# Nanobody substitutions at a strand and helix site of FRMPD2

The target is a segment of human FERM and PDZ domain-containing protein 2 (FRMPD2). The site considered here consists mainly of a β-strand, the residues leading into it and a neighbouring helix.

Target sequence: RDLCVVLLNGQHLEVKCDVESTVGAVFNAVTSFANLEELTYFGLAYMKSKEFFFLDSETRLCKIAPEGWREQPQKTSMNTFTLFLRIKFFVSHYGLLQHSLTRHQFYLQLRKDILEERLYCNEEILLQLGVLALQAEFGNYPKEQVESKPYFHVEDYIPASLIERMTALRVQVEVSEMHRLSSALWGEDAELKFLRVTQQLPEYGVLVHQVFSEKRRPEEEMALGICAKGVIVYEVKNNSRIAMLRFQWRETGKISTYQKKFTITSSVTGKKHTFVTDSAKTSKYLLDLCSAQHGFNAQMG

Starting nanobody (VHH) sequence: EVQLVESGGGLVQPGGSLTLSCAASGFTFSDYALAWYRQAPGKKRELVAGITSGGSTVYMDSVKGRFTISRDNAKNSVYLQMNSLRAEDTAVYYCAKEFGYDYLTGEYYFDYWGQGTLVTVSS

The two are predicted to dock like this:
Amino acid sequence: RDLCVVLLNGQHLEVKCDVESTVGAVFNAVTSFANLEELTYFGLAYMKSKEFFFLDSETRLCKIAPEGWREQPQKTSMNTFTLFLRIKFFVSHYGLLQHSLTRHQFYLQLRKDILEERLYCNEEILLQLGVLALQAEFGNYPKEQVESKPYFHVEDYIPASLIERMTALRVQVEVSEMHRLSSALWGEDAELKFLRVTQQLPEYGVLVHQVFSEKRRPEEEMALGICAKGVIVYEVKNNSRIAMLRFQWRETGKISTYQKKFTITSSVTGKKHTFVTDSAKTSKYLLDLCSAQHGFNAQMG
Amino acid sequence: EVQLVESGGGLVQPGGSLTLSCAASGFTFSDYALAWYRQAPGKKRELVAGITSGGSTVYMDSVKGRFTISRDNAKNSVYLQMNSLRAEDTAVYYCAKEFGYDYLTGEYYFDYWGQGTLVTVSS
């Protein structure tokens, strides 16, 4: 049977596997194909409602495959099985990554997360990151460029929401001028500066998942941000999230689950904070994700 | 409602064997770790053995090599095979389900005990 793995460079890789194969077997095949050596930061995930859910290596593919995948050899939209190679664990500084290919993968995911608005930052930083990505691909400003003539597609470097607010023309002019005034920078050096800027963002390395208030009004949307440093609780309104609480791991006494409920107990105050998820499976996943991120944080010291 | 029902306890002589069983219901059994705890009269409840959802096991030092924990996800059951029993193994044995993670100890912790099953090892 075949499944599709989407790589961070956008490549779709077809992987041949048995119906009894595990996620780990696919991960090994994909990372070998991509020549990745620093594997501990990466995982395979499926996408559900615009969120990525990482899979355990022991999980059998048949437990997560779409209906009909086992029985039908020909690929259709109904039986297409797609997984994503994503970064699960984000280092605090890109200098901790030993190989340039690993740093390139971090750059690719962070750039994609900026463009797809999974990672937020202010307008000035968005423009700076767009210029750095442009420099990474094309190097210095074209010397014989006509000032008003575009040489890049703004949507490839700047998120759609900023383009809508500023207009495409203004974005093109601003990015071009910033590019023209920038110091000589290209390729990996531009990518490293991109990484330097993004690793300073408050939401760098934060895995965000939708949850709901335990209150009687379940329409009140919230989110949990889970990262190496701890857990962030967000209130969500109008596609915007505002951090309400932050728990560093040392301030987190216990996390527990019961059915759809996920509860954080503060070790400082003893106060319990309970959230509702869409299923018991999601509550368990969030608990395990917290445990994994805590373990990663301890390793980085 | 989460339910855990222990069985298989009894009176056995030193060096003998018993198999404890725990039938579980009210949750997706295959997604959670299970454990056996025991409590002797006048002593604290202690972890005997644990098994993760993936099948990895842990044992307290005094039972390593003598006890084996296993699970059958099709039957929603966890088992404790106890061999080479000693007088100090006399206790009430409890089945437990993963409940959460304790960041002070750095370990998953368990809850949802039943009434337990008594194991008595005496000559």
């Amino acid at each position: 049977r075949d499944l599709c793995v989407v790589l961070l460079n956008g490549q779709h890789l077809e992987v041949k596997c048995d119906v009894e194969s595990t996620v780990g077997a696919v991960f090994n095949a994909v990372t070998s194909f991509a020549n990745l050596e620093e594997l501990t930061y990466f995982g395979l995930a499926y996408m559900k409602s615009k969120e990525f859910f990482f899979l355990d290596s022991e999980t059998r593919l048949c437990k997560i495959a779409p209906e009909g995948w086992r029985e039908q050899p020909q690929k259709t939209s109904m039986n297409t099985f797609t997984l994503f190679l994503r970064i699960k664990f984000f280092v605090s500084h890109y200098g901790l990554l030993q190989h340039s290919l690993t740093r390139h993968q971090f750059y690719l995911q962070l750039r994609k997360d900026i463009l797809e608005e999974r990672l937020y930052c202010n307008e000035e930083i968005l423009l700076q990151l767009g210029v750095l990505a442009l420099q990474a691909e094309f190097g210095n400003y074209p010397k014989e460029q006509v000032e008003s003539k575009p040489y890049f597609h703004v949507e490839d470097y700047i998120p759609a929401s900023l383009i809508e607010r500023m207009t495409a023309l203004r974005v093109q002019v601003e990015v071009s001028e910033m590019h023209r005034l920038s110091s000589a920078l290209w390729g990996e050096d531009a990518e490293l500066k991109f990484l330097r800027v993004t690793q300073q963002l408050p939401e760098y390395g934060v895995l965000v998942h939708q949850v709901f208030s335990e209150k009687r009004r379940p329409e009140e949307e919230m989110a949990l941000g889970i990262c190496a440093k701890g857990v962030i609780v967000y209130e969500v309104k109008n596609n915007s999230r505002i951090a309400m609480l932050r728990f560093q791991w040392r301030e987190t006494g216990k996390i527990s689950t019961y059915q759809k409920k996920f509860t954080i107990t503060s070790s400082v105050t003893g106060k319990k904070h309970t959230f509702v998820t869409d299923s018991a499976k999601t509550s368990k996943y969030l608990l395990d994700l917290c445990s994994a991120q805590h373990g990663f944080n301890a390793q980085m010291g | 409602e989460v339910q855990l029902v222990e069985s298989g306890g009894g009176l056995v002589q030193p060096g003998g064997s018993l198999t404890l069983s725990c039938a579980a219901s009210g949750f997706t059994f295959s997604d959670y770790a299970l454990a056996w705890y025991r409590q002797a009269p006048g002593k604290k409840r202690e972890l005997v053995a644990g098994i993760t959802s993936g099948g990895s096991t842990v044992y307290m030092d005094s039972v390593k090599g003598r006890f084996t924990i296993s699970r059958d996800n099709a039957k929603n059951s966890v088992y404790l095979q106890m061999n080479s029993l000693r007088a100090e193994d006399t206790a009430v044995y409890y089945c437990a389900k993963e409940f959460g993670y304790d960041y002070l100890t750095g370990e998953y912790y368990f809850d949802y005990w039943g009434q337990g099953t008594l194991v008595t090892v005496s000559s």

All structures and outcomes described here are computed predictions, not experimental measurements. Numbering is sequential along each chain and follows no antibody scheme. The strand includes target G253 to Y258, and the helix includes target A280 to H294. Residues not marked as the target's belong to the nanobody.

## Y103S/E107T/Y109F

The starting nanobody is the first working design. It cannot be placed reliably on the target, so Y103, E107 and Y109, all in the CDR3 loop, have no assignable contacts. With all three replaced, computed binding remains equally poor. The mutant also lacks a dependable pose and is set aside.

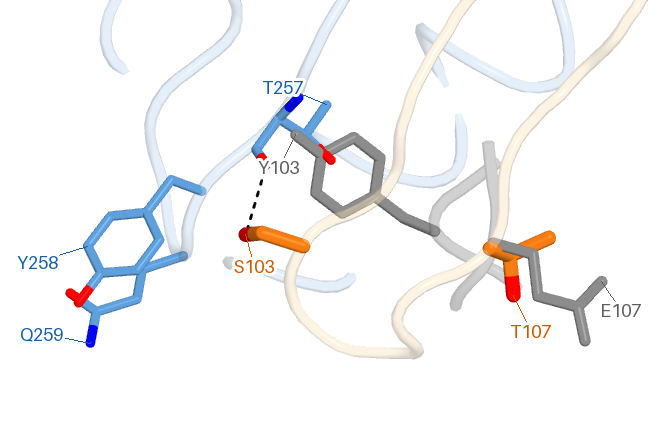
Y103S and E107T near target T257, Y258 and Q259, with the old binder laid onto the new pose, old side chains gray, new ones orange and target residues blue. The close-ups each come from a single predicted structure, whose polar contacts are dashed; some don't hold up in repeat predictions, and the text doesn't count them.

## Y103T/E107T

Starting again from the unplaced nanobody, this mutant puts threonine at both 103 and 107. Predicted affinity increases greatly, and it becomes the working design.

T103 hydrogen-bonds to the backbone of target W249 and G253 and rests against target W249, T252 and H294. Its own backbone bonds to target G253 and H294, while T107 makes no lasting contact. A compact, branched side chain plausibly suits this recess, although neither substitution is tested alone.

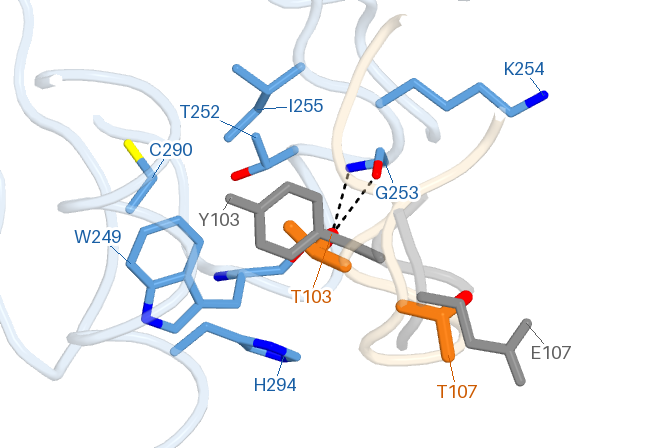
Y103T and E107T, with target W249, T252, G253 and H294 among the residues shown.

## T103S/T107K

Serine removes a methyl group from T103, which lies against target W249, T252 and H294, and lysine replaces the non-contacting T107. Computed binding is about the same, and the working design stays.

The nanobody adopts a different pose, however, with S103 bonding to the backbone of target T257 and touching target Y258. K107 finds no steady partner. The methyl group may help select the earlier pose, but the alternative fares comparably here.

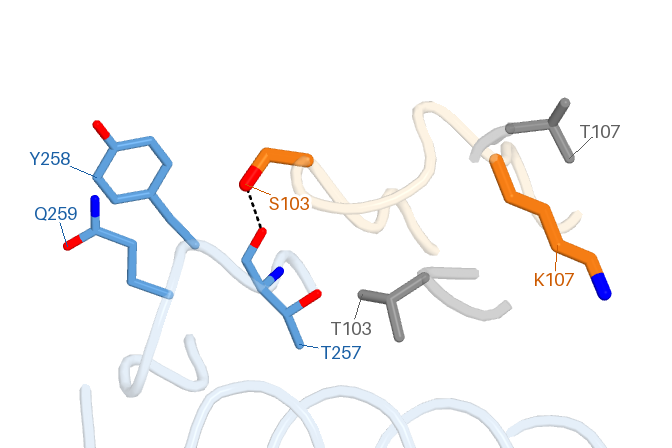
T103S and T107K near target T257, Y258 and Q259, with the old binder overlaid on the new pose.

## V58Y/M60A/T103S

The same change to T103, beside target W249, is paired with substitutions at V58 in CDR2 and M60 in the framework, neither of which engages the target. The mutant probably comes out behind in the prediction and is not kept.

The pose again shifts S103 to target T257 and Y258. Y58 and A60 make no stable contacts, so the interface offers no clear explanation.

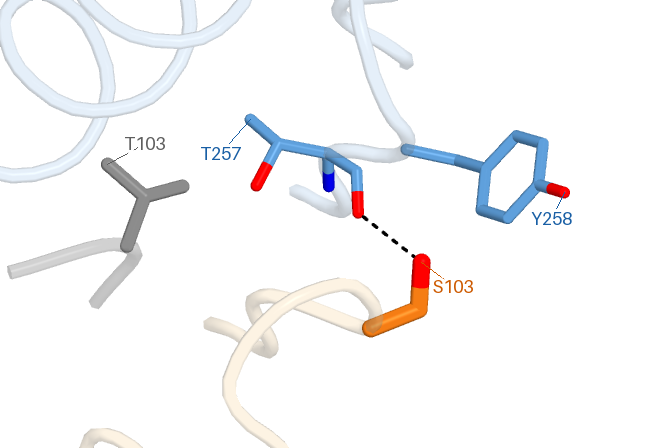
T103S with target T257 and Y258, the old binder superimposed on the new pose.

## T103S/Y108T

Here T103S accompanies a substitution at Y108 in CDR3, which lies against target L287 and S291 and hydrogen-bonds to target D288 and S291. The result is a large predicted loss, and the working design is retained.

In the altered pose, S103 bonds to target T257 and T108 has no persistent contact. Since T103S is tolerated alongside T107K, losing the tyrosine's hold on the helix is the likelier cause, though it is not isolated.

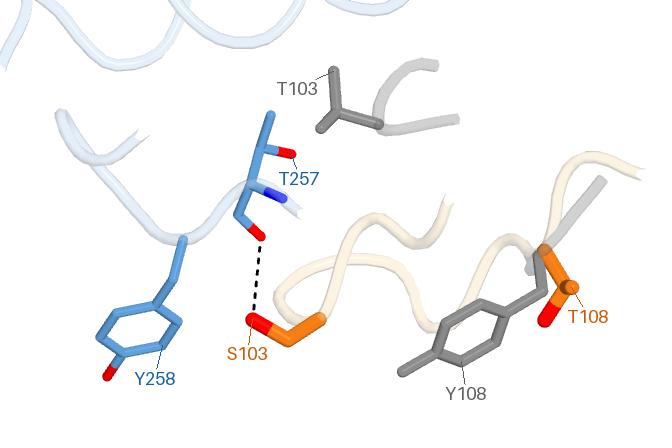
T103S and Y108T with target T257 and Y258, the old binder laid onto the new pose.

## Y101T/T103S

T103S is now combined with replacement of Y101 in CDR3. This tyrosine pairs its backbone with target I255, contacts target L287, S291 and H294, and hydrogen-bonds to that histidine. Computed binding goes down, and neither substitution is kept.

The pose changes, bringing S103 to target T257 and Y258. T101 forms backbone bonds with target I255 and T257 but loses the helix contacts, suggesting that strand pairing does not make up for the missing ring.

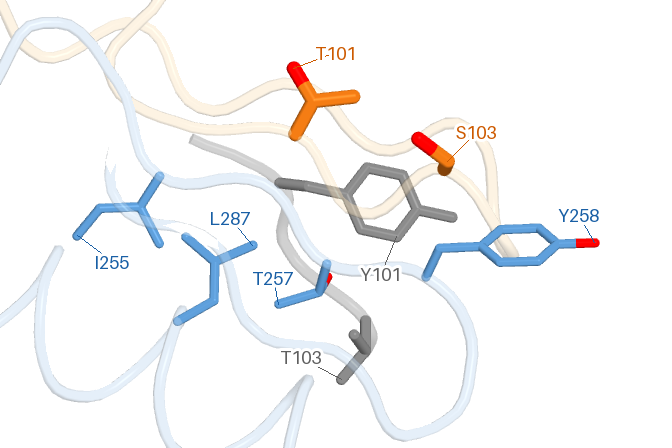
Y101T and T103S with target I255, T257, Y258 and L287, the old binder overlaid on the new pose.

## T103Y

This single substitution restores the original tyrosine where T103 bonds to the backbone of target W249 and G253. Predicted affinity decreases, so threonine stays.

Y103 keeps the backbone pairing with target G253 and spreads across target W249, T252 to I255, and H294, but the other hydrogen bonds of T103 disappear. Elsewhere, Y101 loses its packing against target L287, L104 against target R250, and Y108 against target S291. The bulky ring appears to fit at the expense of the surrounding loop.

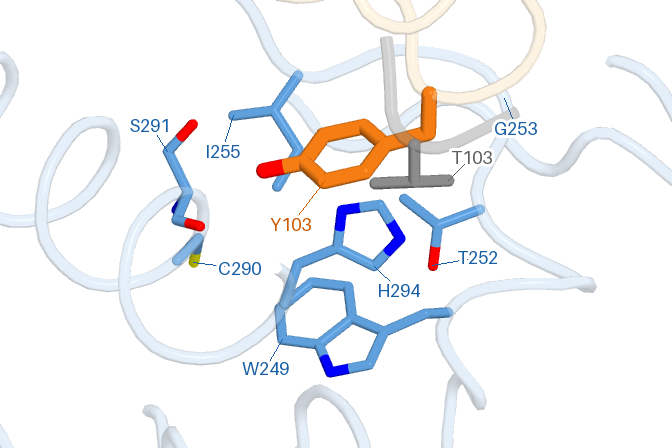
T103Y among target residues including W249, T252, G253, I255 and H294.

## A33R/G50A

Arginine replaces A33 in CDR1 and alanine replaces G50 in CDR2, two positions without steady target contacts. Computed binding goes up, and both substitutions enter the working design.

R33 forms a salt bridge with target D288, despite lying near the positive charge of target K284. A50 stays out of contact. The new charge pair is the most evident explanation, but an indirect contribution from A50 remains possible.

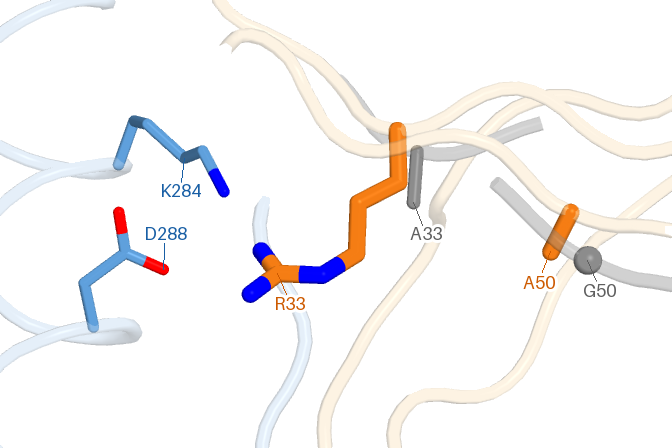
A33R and G50A with target K284 and D288.

## S53H/T103V

S53 in CDR2, which has no regular partner, becomes histidine. T103, hydrogen-bonded beside target W249 and G253, exchanges its hydroxyl for a methyl group. Predicted affinity is essentially unchanged, and the mutant is not adopted.

V103 fills the same recess, also touching target I255 and keeping the backbone bond to target G253, so nonpolar packing may compensate for the hydroxyl. H53 bonds to target D56, E1 to target Y258 and S56 to target E58, and D31 forms a salt bridge with target K63. L104 leaves target R250. The added contacts bring no evident net benefit.

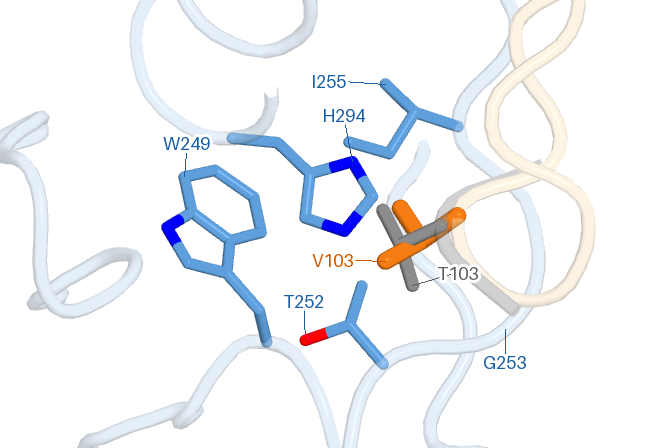
T103V with target W249, T252, G253, I255 and H294.

## F99T/T103V

The same valine substitution is paired with a change at F99 in CDR3, which rests on target S256 and pairs its backbone with target T257. This mutant comes out ahead in the prediction and becomes the working design.

T99 keeps the backbone bond but gives up the packing. V103 sits as in the previous mutant, and L104 again loses target R250. Threonine favors extended conformations and may support pairing with the strand. That is an inference, because the contacts do not explain the gain and F99T is not tested alone.

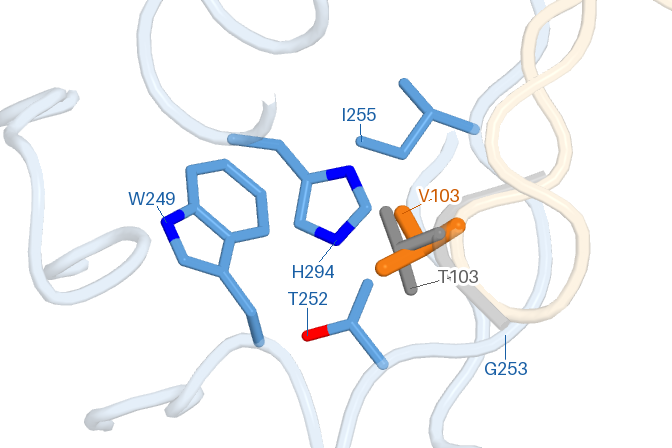
T103V in the F99T/T103V mutant, with target W249, T252, G253, I255 and H294.

## A50Y/L104E

Tyrosine replaces the non-contacting A50, and glutamate replaces L104 in CDR3, which only grazes target T252 and G253. Computed binding holds roughly level, leaving the working design in place.

Y50 gains no stable contact, and E104 brushes the same residues as leucine. Both positions seem peripheral enough to accept quite different chemistry.

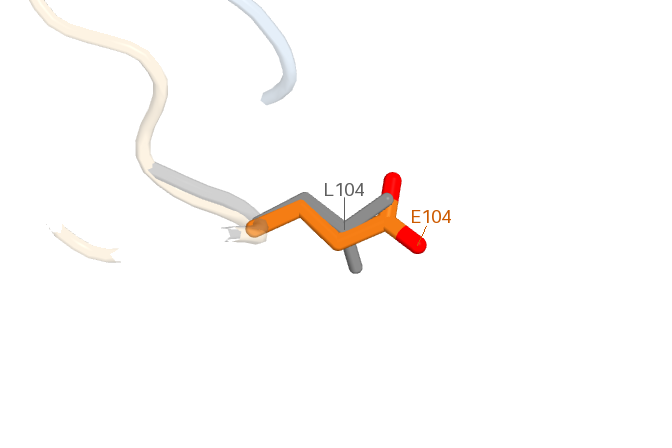
L104E, with no target residue close enough to be drawn.

## D31E/A50Y/L104E

This mutant repeats the previous pair and lengthens D31 in CDR1, which forms a salt bridge with target K281. A slight predicted loss follows, and the substitutions are dropped.

E31 touches target K281 without the salt bridge, while Y50 and E104 behave as before. D31E is the only difference from the previous mutant, suggesting that the shorter aspartate positions its charge better.

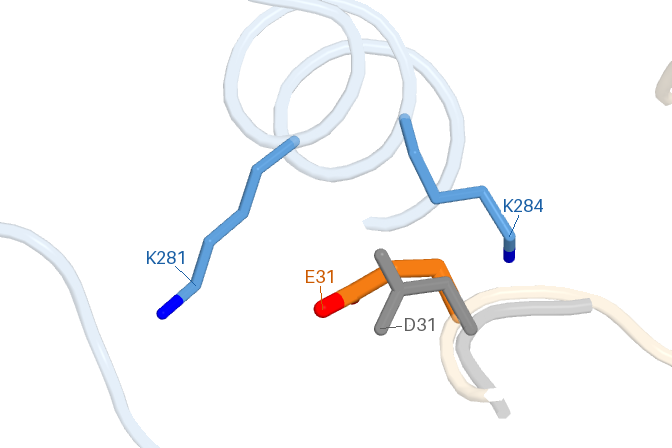
D31E with target K281 and K284.

## T28D/V103I/L104E

T28 in CDR1, which lacks a steady contact, becomes aspartate. V103, seated among target W249, T252, G253, I255 and H294, becomes isoleucine, and the peripheral L104 again becomes glutamate. Predicted affinity barely moves, and the working design stands.

I103 keeps most of valine's contacts, though not target I255. D28 only just reaches target K281, and E104 skims target G253. The recess apparently accepts a slightly larger branched residue.

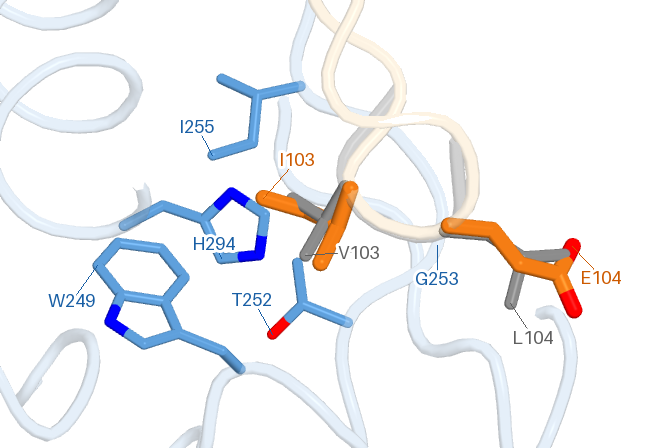
V103I and L104E with target W249, T252, G253, I255 and H294.

## Y101V/Y108R

Both tyrosines covering target L287 and S291 are replaced: Y101, which also bonds to target H294, and Y108, which bonds to target D288. Computed binding goes down sharply, and the mutant is discarded.

V101 retains its backbone bond and touches target L287, but loses target S291 and H294. R108 bonds to target S291 and forms a salt bridge with target D288, close to the like-charged target K284. Meanwhile R33 loses its own bridge to that aspartate, and D102 leaves target K254. New backbone bonds from D31 to target K284 and V103 to target H294 do not compensate. Lost aromatic packing and competition between the arginines may both contribute.

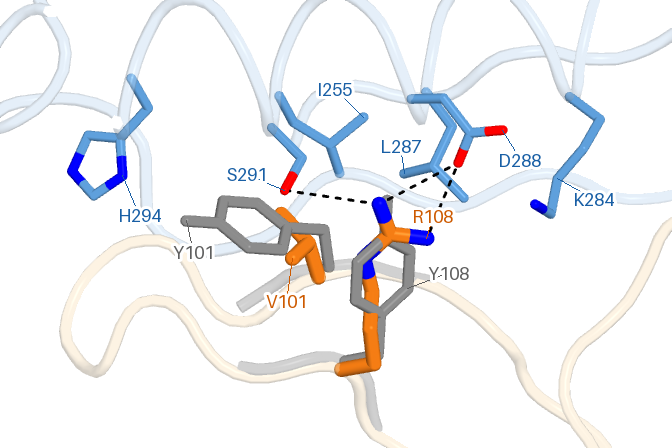
Y101V and Y108R with target I255, K284, L287, D288, S291 and H294.

## A33R/G50A/F99T/Y103V/E107T

The best design overall carries these substitutions relative to the start. It shows a large predicted gain and has a confidently modelled interface.

Final sequence: EVQLVESGGGLVQPGGSLTLSCAASGFTFSDYRLAWYRQAPGKKRELVAAITSGGSTVYMDSVKGRFTISRDNAKNSVYLQMNSLRAEDTAVYYCAKETGYDVLTGTYYFDYWGQGTLVTVSS

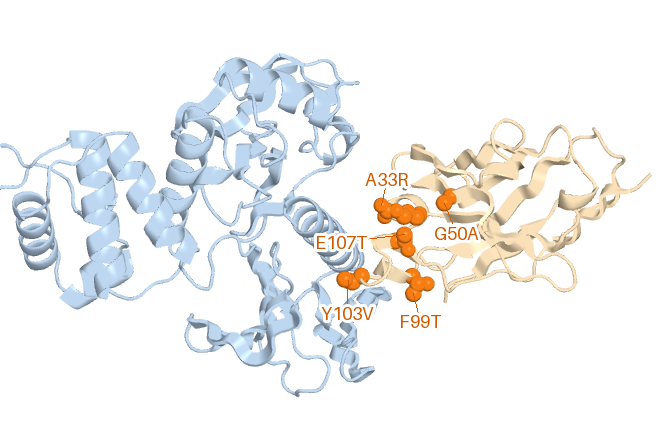
The whole final complex, with the target pale blue, the binder pale orange and side chains that differ from the start as orange spheres.

The predictions favor a CDR3 whose backbone pairs with the target strand, through positions 99, 101 and 103 opposite target T257, I255 and G253. Threonine serves at 99, and a compact branched residue (valine, threonine or isoleucine) suits 103. Tyrosines at 101 and 108 cover the helix around target L287 and S291, while D102 and Y109 lie against target K254.

Complementary charges complete the modelled interface: D31 with target K281, E98 with target K284, and R33 with target D288. Positions 50, 104 and 107 appear permissive. The predictions argue against a bulky ring at 103, against combinations that remove either helix-facing tyrosine and, more mildly, against lengthening D31.